The target is a bacterial GIY-YIG nuclease family protein: MYFVYILYSDKCNKYYIGQTESLTRRVEEHNQGKGGLFTSACIPWKLVYHESFESRQEAIKREREVKGKKSRKYIEYLIQSRSTERL

The starting nanobody, numbered sequentially along its chain, is: QVQLVESGGGLVQAGGSLRLSCAASGFTFSNSAVYWYRQAPGKEREWVAAIFTGTGSTRYADSVKGRFTISRDNAKNTVYLQMNSLKPEDTAVYYCNVNTLSSGRYVLDYWGQGTQVTVSA

Here is the predicted structure of the unmutated complex.
Amino acid sequence: MYFVYILYSDKCNKYYIGQTESLTRRVEEHNQGKGGLFTSACIPWKLVYHESFESRQEAIKREREVKGKKSRKYIEYLIQSRSTERL
Amino acid sequence: QVQLVESGGGLVQAGGSLRLSCAASGFTFSNSAVYWYRQAPGKEREWVAAIFTGTGSTRYADSVKGRFTISRDNAKNTVYLQMNSLKPEDTAVYYCNVNTLSSGRYVLDYWGQGTQVTVSA
């Protein structure tokens, strides 16, 4: 199972989009500064969105699509659609 | 129904210690990210510490590193924040936050009501 995910940093008010096989491990890695990029200055990172895929290629395609929008409004739209369990 | 209840706040002299607790009901902490935040009057809420309940790994804000220790007791479904060498600038309402996955695509993000910590000079 592969995931496209979005993290949010309250400290930096920034989103990070990535792909992983393990959501919990990846969130932990970002919070330990092991993500390599936007990193220890913006810790903590919180998981705010994910989608699952059976193939890695589908997850990579989706990751590129979300990043390619270059749109904070689109990211926030995705998060809002999934952030609260509906009755 | 999911609830988070913080406790252990109070008034303490500078240099003293307190232990905060965050107890969960309605779900189990396994494989959760648990965060402590604090908010002093007139200031933005700031992150203090995190623990990943599956692995037990921890991370701390620079301002508290070496003084505060976050830990878990999975049997009690509780996370603790041990606060040592307290300073007046640690005065704040302390909040517990849990970030975890639901079944399906939802991300669950729960906050407690907060517990007041006051450190007198």
């Amino acid at each position: 199972m592969y995931f496209v995910y979005i993290l949010y940093s309250d400290k930096c008010n920034k989103y990070y989009i990535g792909q992983t096989e393990s959501l919990t491990r990846r969130v932990e890695e970002h919070n330990q500064g092991k993500g390599g990029l936007f990193t220890s200055a913006c810790i903590p990172w919180k998981l705010v969105y994910h989608e699952s895929f059976e193939s890695r290629q589908e997850a990579i395609k989706r990751e590129r699509e979300v990043k390619g929008k270059k749109s904070r409004k689109y990211i926030e739209y995705l998060i809002q659609s999934r952030s609260t369990e509906r009755l | 129904q999911v609830q988070l209840v913080e406790s252990g706040g109070g008034l303490v002299q500078a240099g003293g210690s307190l232990r905060l607790s965050c107890a969960a009901s309605g779900f189990t902490f396994s494989n959760s990210a648990v965060y402590w935040y604090r908010q002093a009057p007139g200031k933005e809420r700031e992150w203090v510490a995190a623990i990943f309940t599956g692995t037990g790994s921890t991370r701390y804000a620079d301002s508290v590193k070496g003084r505060f220790t976050i830990s878990r007791d999975n049997a009690k479904n509780t996370v603790y924040l041990q606060m040592n060498s307290l300073k007046p600038e640690d005065t704040a309402v302390y909040y517990c936050n849990v970030n975890t996955l639901s079944s399906g695509r939802y991300v669950l993000d729960y906050w407690g009501q907060g517990t007041q910590v006051t450190v007198s000079a």

All structures and binding effects described here are computed, and none is measured.

The first variant is Phe52→Tyr + Asn99→His. In the starting design, Phe52 of CDR2 rests against the target's helical Val27, Glu28 and Asn31, while Asn99 of CDR3 hydrogen-bonds to the backbone of target Leu47. The pair is predicted to be strongly deleterious, and no reliable binding pose emerges. Both replacements are larger, so crowding is plausible, though either could be responsible.

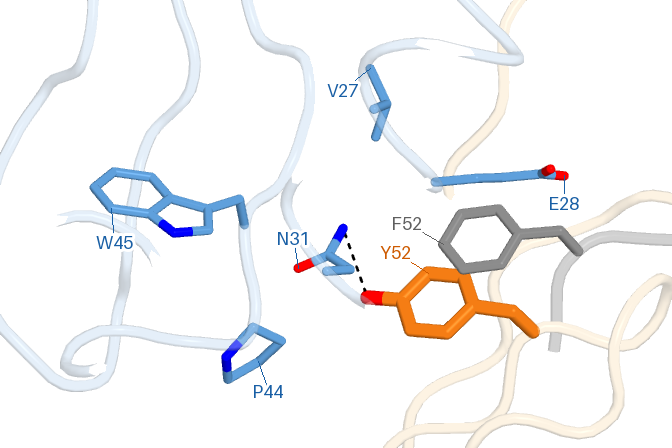
Phe52→Tyr beside target Val27, Glu28 and Asn31, with the old side chain gray, the new one orange and target residues blue. Here and below, any dashes link polar atoms that lie close in one sampled model; the text follows the consensus of the predictions, so the two can differ.

Ser57→Asn + Arg105→Trp changes a CDR2 serine that hydrogen-bonds to target Glu28 and a CDR3 arginine lying against the like-charged target Arg82. This is predicted to be severely damaging. The binder can no longer be placed with confidence; perhaps any relief of repulsion is outweighed by the bulky indole or the loss of serine's hydroxyl.

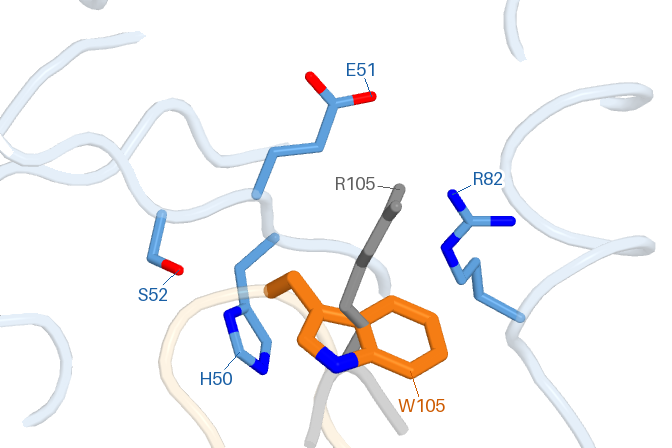
Arg105→Trp laid onto the earlier pose, near target His50 and Arg82.

Asn99→Gln + Val107→Pro alters CDR3 along a target strand, where Asn99 bonds to the Leu47 backbone and Val107 touches Leu47 and Val48. The effect is predicted to be highly deleterious, leaving no dependable pose. Glutamine may overreach the hydrogen bond, and proline may bend the loop away from the strand.

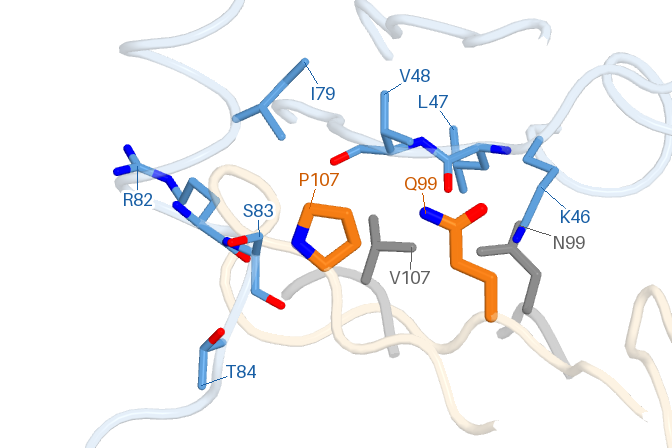
Asn99→Gln + Val107→Pro on the earlier pose, with target Lys46, Leu47 and Val48.

In Tyr35→Ile + Val107→Phe, the same valine changes along with a CDR1 tyrosine that lies against target Pro44 and Lys46 and bonds to the Trp45 backbone. The variant is predicted to be very damaging, and its placement is uncertain. Isoleucine cannot supply tyrosine's hydrogen bond, and phenylalanine may be too large for the valine's place.

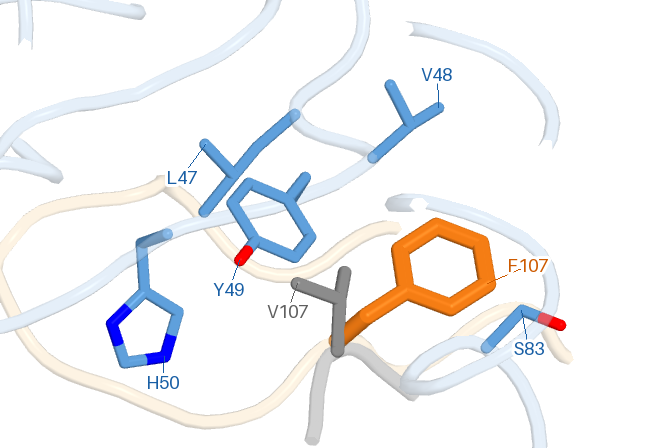
Val107→Phe on the earlier pose, beside target Leu47 through His50.

Ser57→Asp + Tyr106→Asn replaces the serine bonded to target Glu28 and a CDR3 ring that contacts target Arg82 and Glu85. Together they are predicted to be strongly deleterious. There is no trustworthy pose to inspect, but a carboxylate placed beside Glu28 would be expected to repel it.

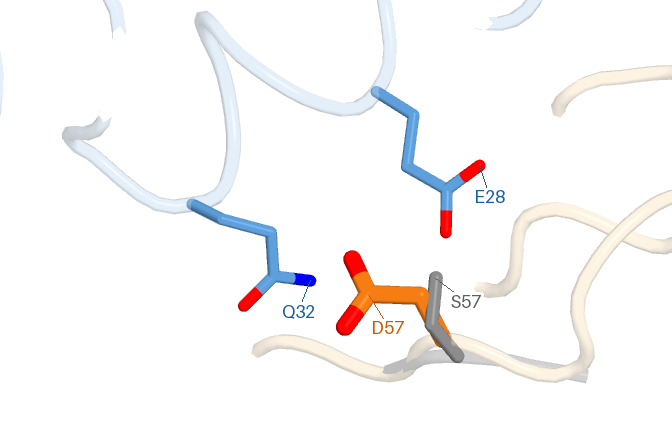
Ser57→Asp on the earlier pose, with target Glu28 and Gln32.

Next comes Phe52→Ala + Arg59→Gln, both in CDR2. Phe52 covers part of the target helix, and Arg59 bonds to the backbone of target Gln32 while leaning on Ile43. The combination is predicted to be damaging. Ala52 reaches only target Glu28, and Gln59 bonds to the backbone of target Asn31 instead. Binder Ser57 gains a hydrogen bond to Gln32 as Thr58 loses its own. The rearranged polar contacts probably cannot make up for the missing ring.

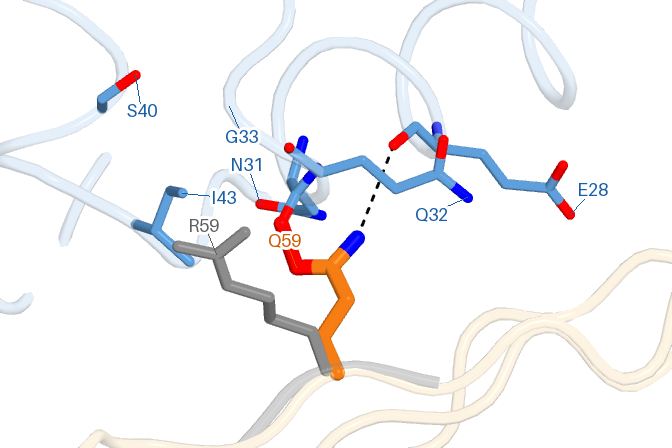
Arg59→Gln among target Asn31, Gln32 and Ile43.

Thr55→His + Asp109→Lys edits a CDR2 threonine hydrogen-bonded to target Glu28 and a CDR3 aspartate salt-bridged to target Lys46. The result is predicted to be severely deleterious, with no convincing complex. Charge reversal opposite Lys46 is an obvious suspect, although the histidine may contribute.

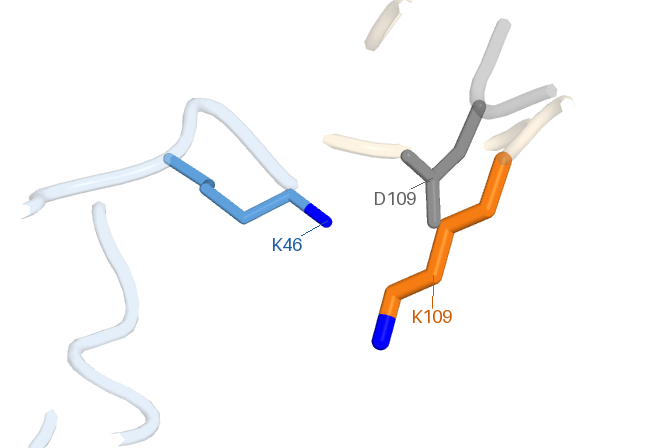
Asp109→Lys on the earlier pose, opposite target Lys46.

Phe52→Lys + Asn97→Gln exchanges the ring on the target helix and lengthens a CDR3 amide that bonds to target Lys46. These edits are predicted to be highly damaging, and the binding geometry is left unresolved. Lysine likely substitutes poorly for a flat hydrophobic face, while glutamine may misplace the amide.

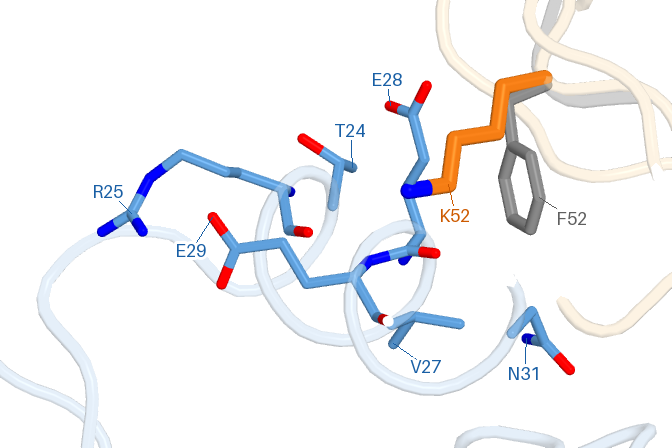
Phe52→Lys on the earlier pose, near target Val27, Glu28 and Asn31.

Thr58→Asn + Asn97→Asp involves that same partner of Lys46 and a CDR2 threonine whose backbone bonds to target Gln32. It is predicted to be deleterious. Asp97 forms a salt bridge with Lys46, but Asn58 has no lasting contact, and binder Arg105 and Tyr106 come away from target Arg82. The added charge pair apparently does not repay those losses.

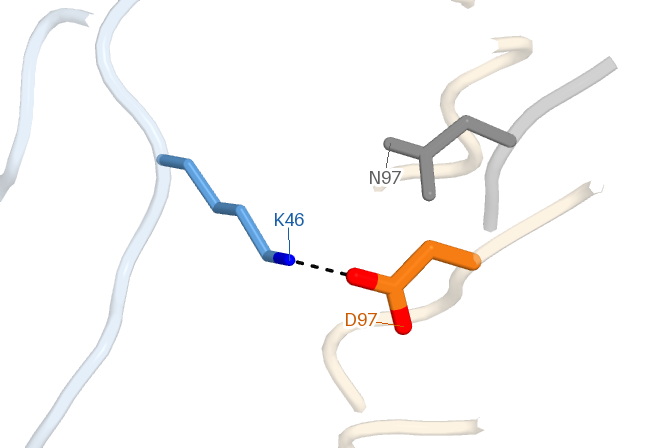
Asn97→Asp beside target Lys46.

Asn31→Phe + Gly104→Leu changes the binder's rim, where CDR1 Asn31 grazes target Thr24 and CDR3 Gly104 grazes target His50. The pair is predicted to be damaging. Neither new side chain settles on the target. The binder's framework gains packing against target Asp10, but its Trp47 leaves Ile43 and its Phe52 leaves Val27 and Glu28, suggesting that bulk at the edge disturbs the center.

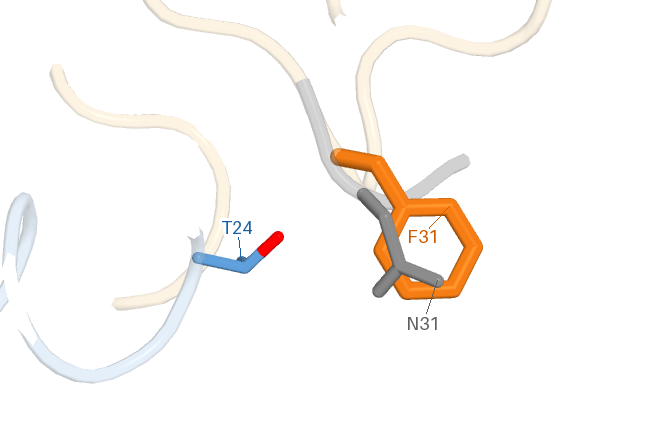
Binder Asn31→Phe near target Thr24.

Asn31→Lys + Gly54→Asp takes the same lightly engaged asparagine and a CDR2 glycine with no persistent contact. This variant is predicted to be beneficial and becomes the best design so far, so both edits carry forward. Lys31 lies against target Thr24, which Asp54 just brushes. Binder Leu101 trades target Leu23 for Val27, Ser103 meets target Phe3, and Arg105 leaves target Arg82. A closer fit around the helix may explain the gain, but neither edit can be credited alone.

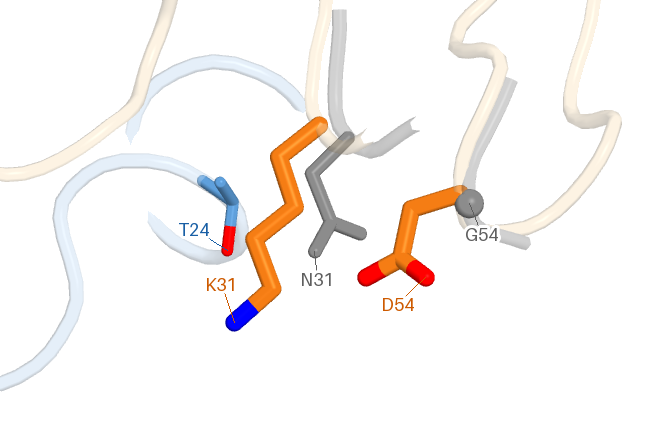
Asn31→Lys + Gly54→Asp around target Thr24.

On this new background, Thr100→Ala + Val107→Tyr changes a threonine that skims target Leu47 and the valine lying along target Leu47, Val48 and Tyr49. The change is predicted to be deleterious. The binder shifts, neither new residue holds a contact, and its Leu101 loses target Thr24 and Val27. As with phenylalanine earlier, an aromatic ring may fit poorly at position 107.

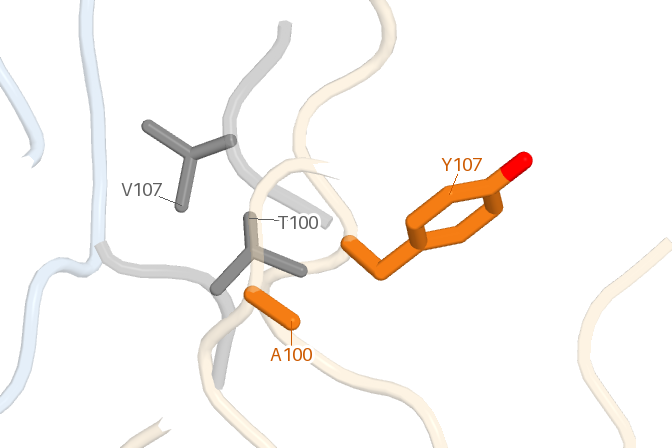
Thr100→Ala + Val107→Tyr, with the old binder laid onto the new pose.

Ser57→Thr + Thr100→Ala pairs that alanine edit near target Leu47 with an extra methyl on the serine that touches and bonds to target Glu28. It is predicted to be damaging. Thr57 keeps the hydrogen bond but not the packing, while binder Trp47, Arg59 and Ser103 lose contacts with target Ile43, Gln32 and Phe3, respectively. The Arg59 bond disappears in both Ala100 variants, so the alanine may share the blame.

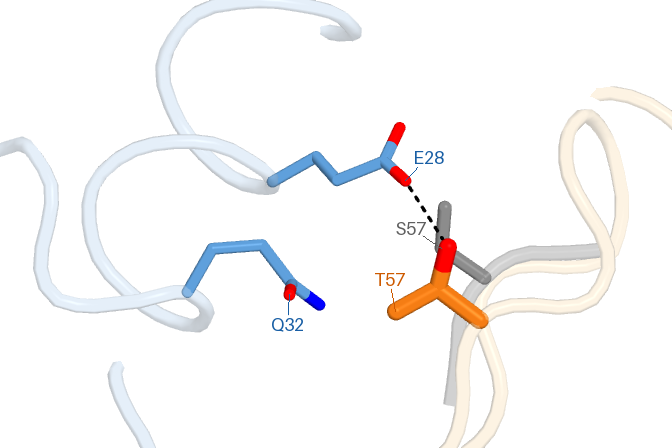
Ser57→Thr beside target Glu28 and Gln32.

In Asp54→Arg + Gly104→Asp, the outgoing aspartate brushes target Thr24, and the glycine's backbone bonds to target His50 in the best design so far. The variant is predicted to be strongly deleterious. Without a credible pose, the contacts cannot say which change in size or charge matters.

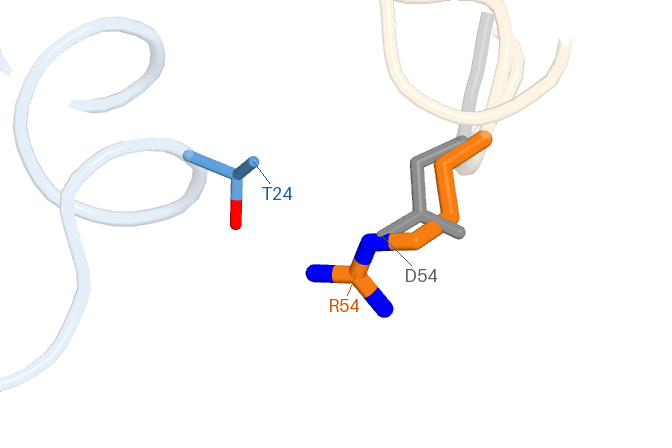
Asp54→Arg on the earlier pose, near target Thr24.

Gly104→Lys + Tyr106→Phe replaces that His50-bonded glycine and removes the hydroxyl from the ring resting on target Arg82. The outcome is predicted to be deleterious. Both new residues make only glancing contact, and binder Asp54 now sits near target Glu28. A looser CDR3 and repulsion between the acids could each contribute.

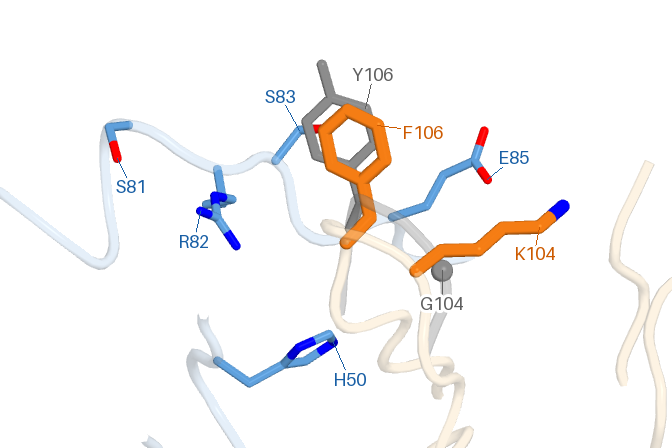
Gly104→Lys + Tyr106→Phe with target His50 and Arg82.

Phe29→Leu + Gly104→Ser combines a CDR1 position that has no regular target contact with the same glycine at His50. The pair is predicted to be advantageous, and both edits join the best design so far. Neither new residue holds on to the target. Instead, binder Leu108 takes over target Leu47 and Val48 from Val107, and Asn99 gains packing against target Lys46. The benefit seems indirect, perhaps from CDR3 resettling to present leucine to the strand.

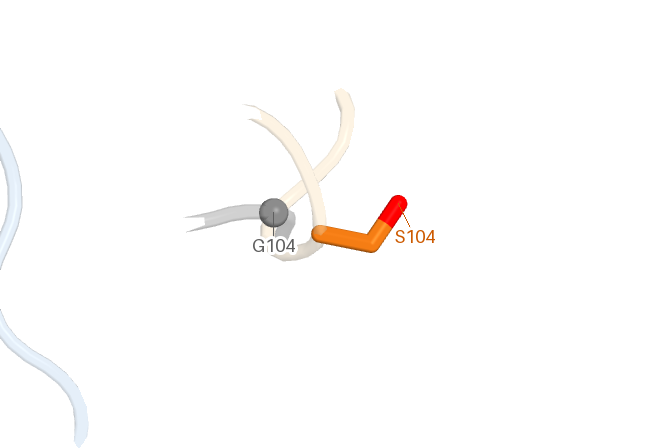
Gly104→Ser, with no target residue near enough to draw.

From there, Ser102→Leu + Ser103→Arg enlarges neighboring CDR3 serines, the former grazing target His50 and the latter resting on target Phe3. This is predicted to be severely damaging. Leu102 finds no stable partner and Arg103 only skims His50, while binder Lys31, Asn99 and Leu101 lose packing on target Thr24, Leu47 and Val27, respectively. The loop tip may need small residues to seat properly.

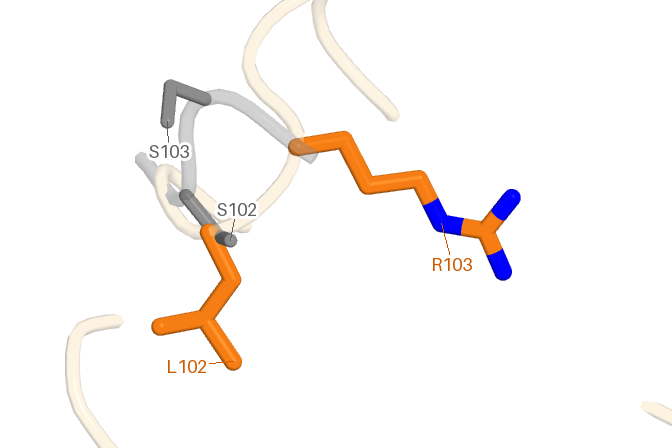
Ser102→Leu + Ser103→Arg, with the old binder laid onto the new pose.

Thr55→His + Ser103→Val removes hydroxyls from the threonine bonded to target Glu28 and the serine against target Phe3. The edits are predicted to be highly deleterious. The binder moves, His55 bonds to Glu28 through its backbone, and Val103 loses Phe3. Binder Asp54 also gains a backbone bond to Glu28, but with their negative charges close together. Both His55 variants fare badly, which suggests, without isolating it, that threonine suits this spot better.

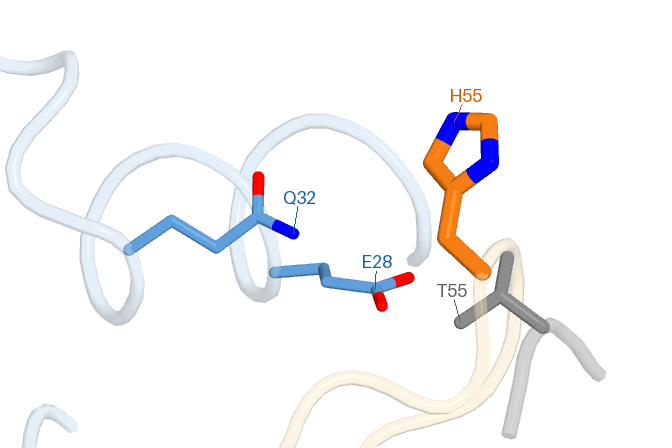
Thr55→His beside target Glu28 and Gln32.

Thr100→Asn + Tyr106→Gly changes the threonine that skims target Leu47 and removes the ring lying against target Arg82 and Glu85. The variant is predicted to be beneficial, and both edits are kept. Asn100 still only grazes Leu47, but the Gly106 backbone hydrogen-bonds to Arg82. Binder Leu108 also reaches that arginine, giving up target His50, while Arg59 leaves target Ile43. Glycine's flexibility may let the main chain approach Arg82, though its effect is not separated from that of Asn100.

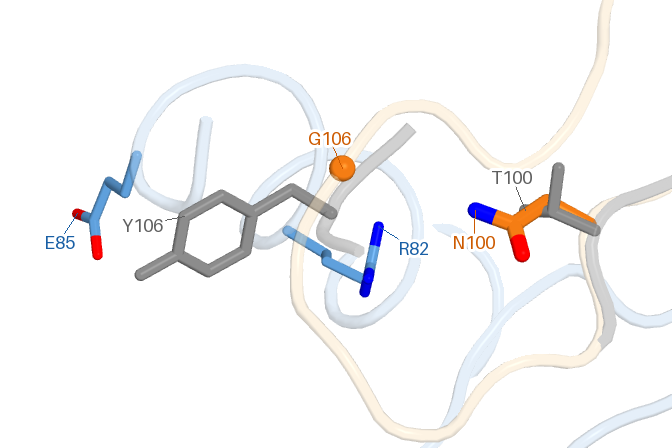
Thr100→Asn + Tyr106→Gly with target Arg82 and Glu85.

That variant is the best overall. It carries Phe29→Leu + Asn31→Lys + Gly54→Asp + Thr100→Asn + Gly104→Ser + Tyr106→Gly, a set that is predicted to be strongly advantageous relative to the start, with a confidently modelled interface.

Its sequence is: QVQLVESGGGLVQAGGSLRLSCAASGFTLSKSAVYWYRQAPGKEREWVAAIFTDTGSTRYADSVKGRFTISRDNAKNTVYLQMNSLKPEDTAVYYCNVNNLSSSRGVLDYWGQGTQVTVSA

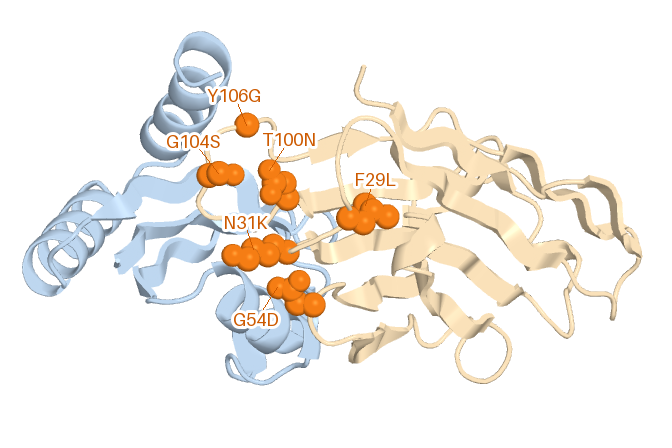
The whole final complex, with the target pale blue, the binder pale orange and side chains that differ from the start as orange spheres.

The predictions favor a binder that holds both the target's Thr24 to Gln32 helix and its Lys46 to Val48 strand, although paired edits make each preference an inference. Against the helix, they favor phenylalanine at binder position 52, small hydroxyl residues at 55 and 57 for target Glu28, and Thr58 and Arg59 for target Gln32. Binder Lys31 and Leu101 extend the packing to target Thr24.

Along the strand and the loop before it, they favor binder Tyr35 and Asn99 for hydrogen bonds to the target backbone, a neutral amide at 97 and an acid at 109 for target Lys46, and Leu108 against target Leu47 and Val48. Framework Tyr37 and Trp47, never edited, hold target Asp10 and the Ile43 and Pro44 patch, respectively. CDR3 does best with small residues at 102 to 104 and with glycine at 106 offering its backbone to target Arg82.

The predictions disfavor like charges facing target Glu28 or Lys46, larger replacements for the short hydrogen-bonding side chains at binder positions 55, 57, 97 and 99, proline or aromatic rings at 107, and added bulk at the CDR3 tip. The predicted gains come from edits around the rim that leave the central side chains in place.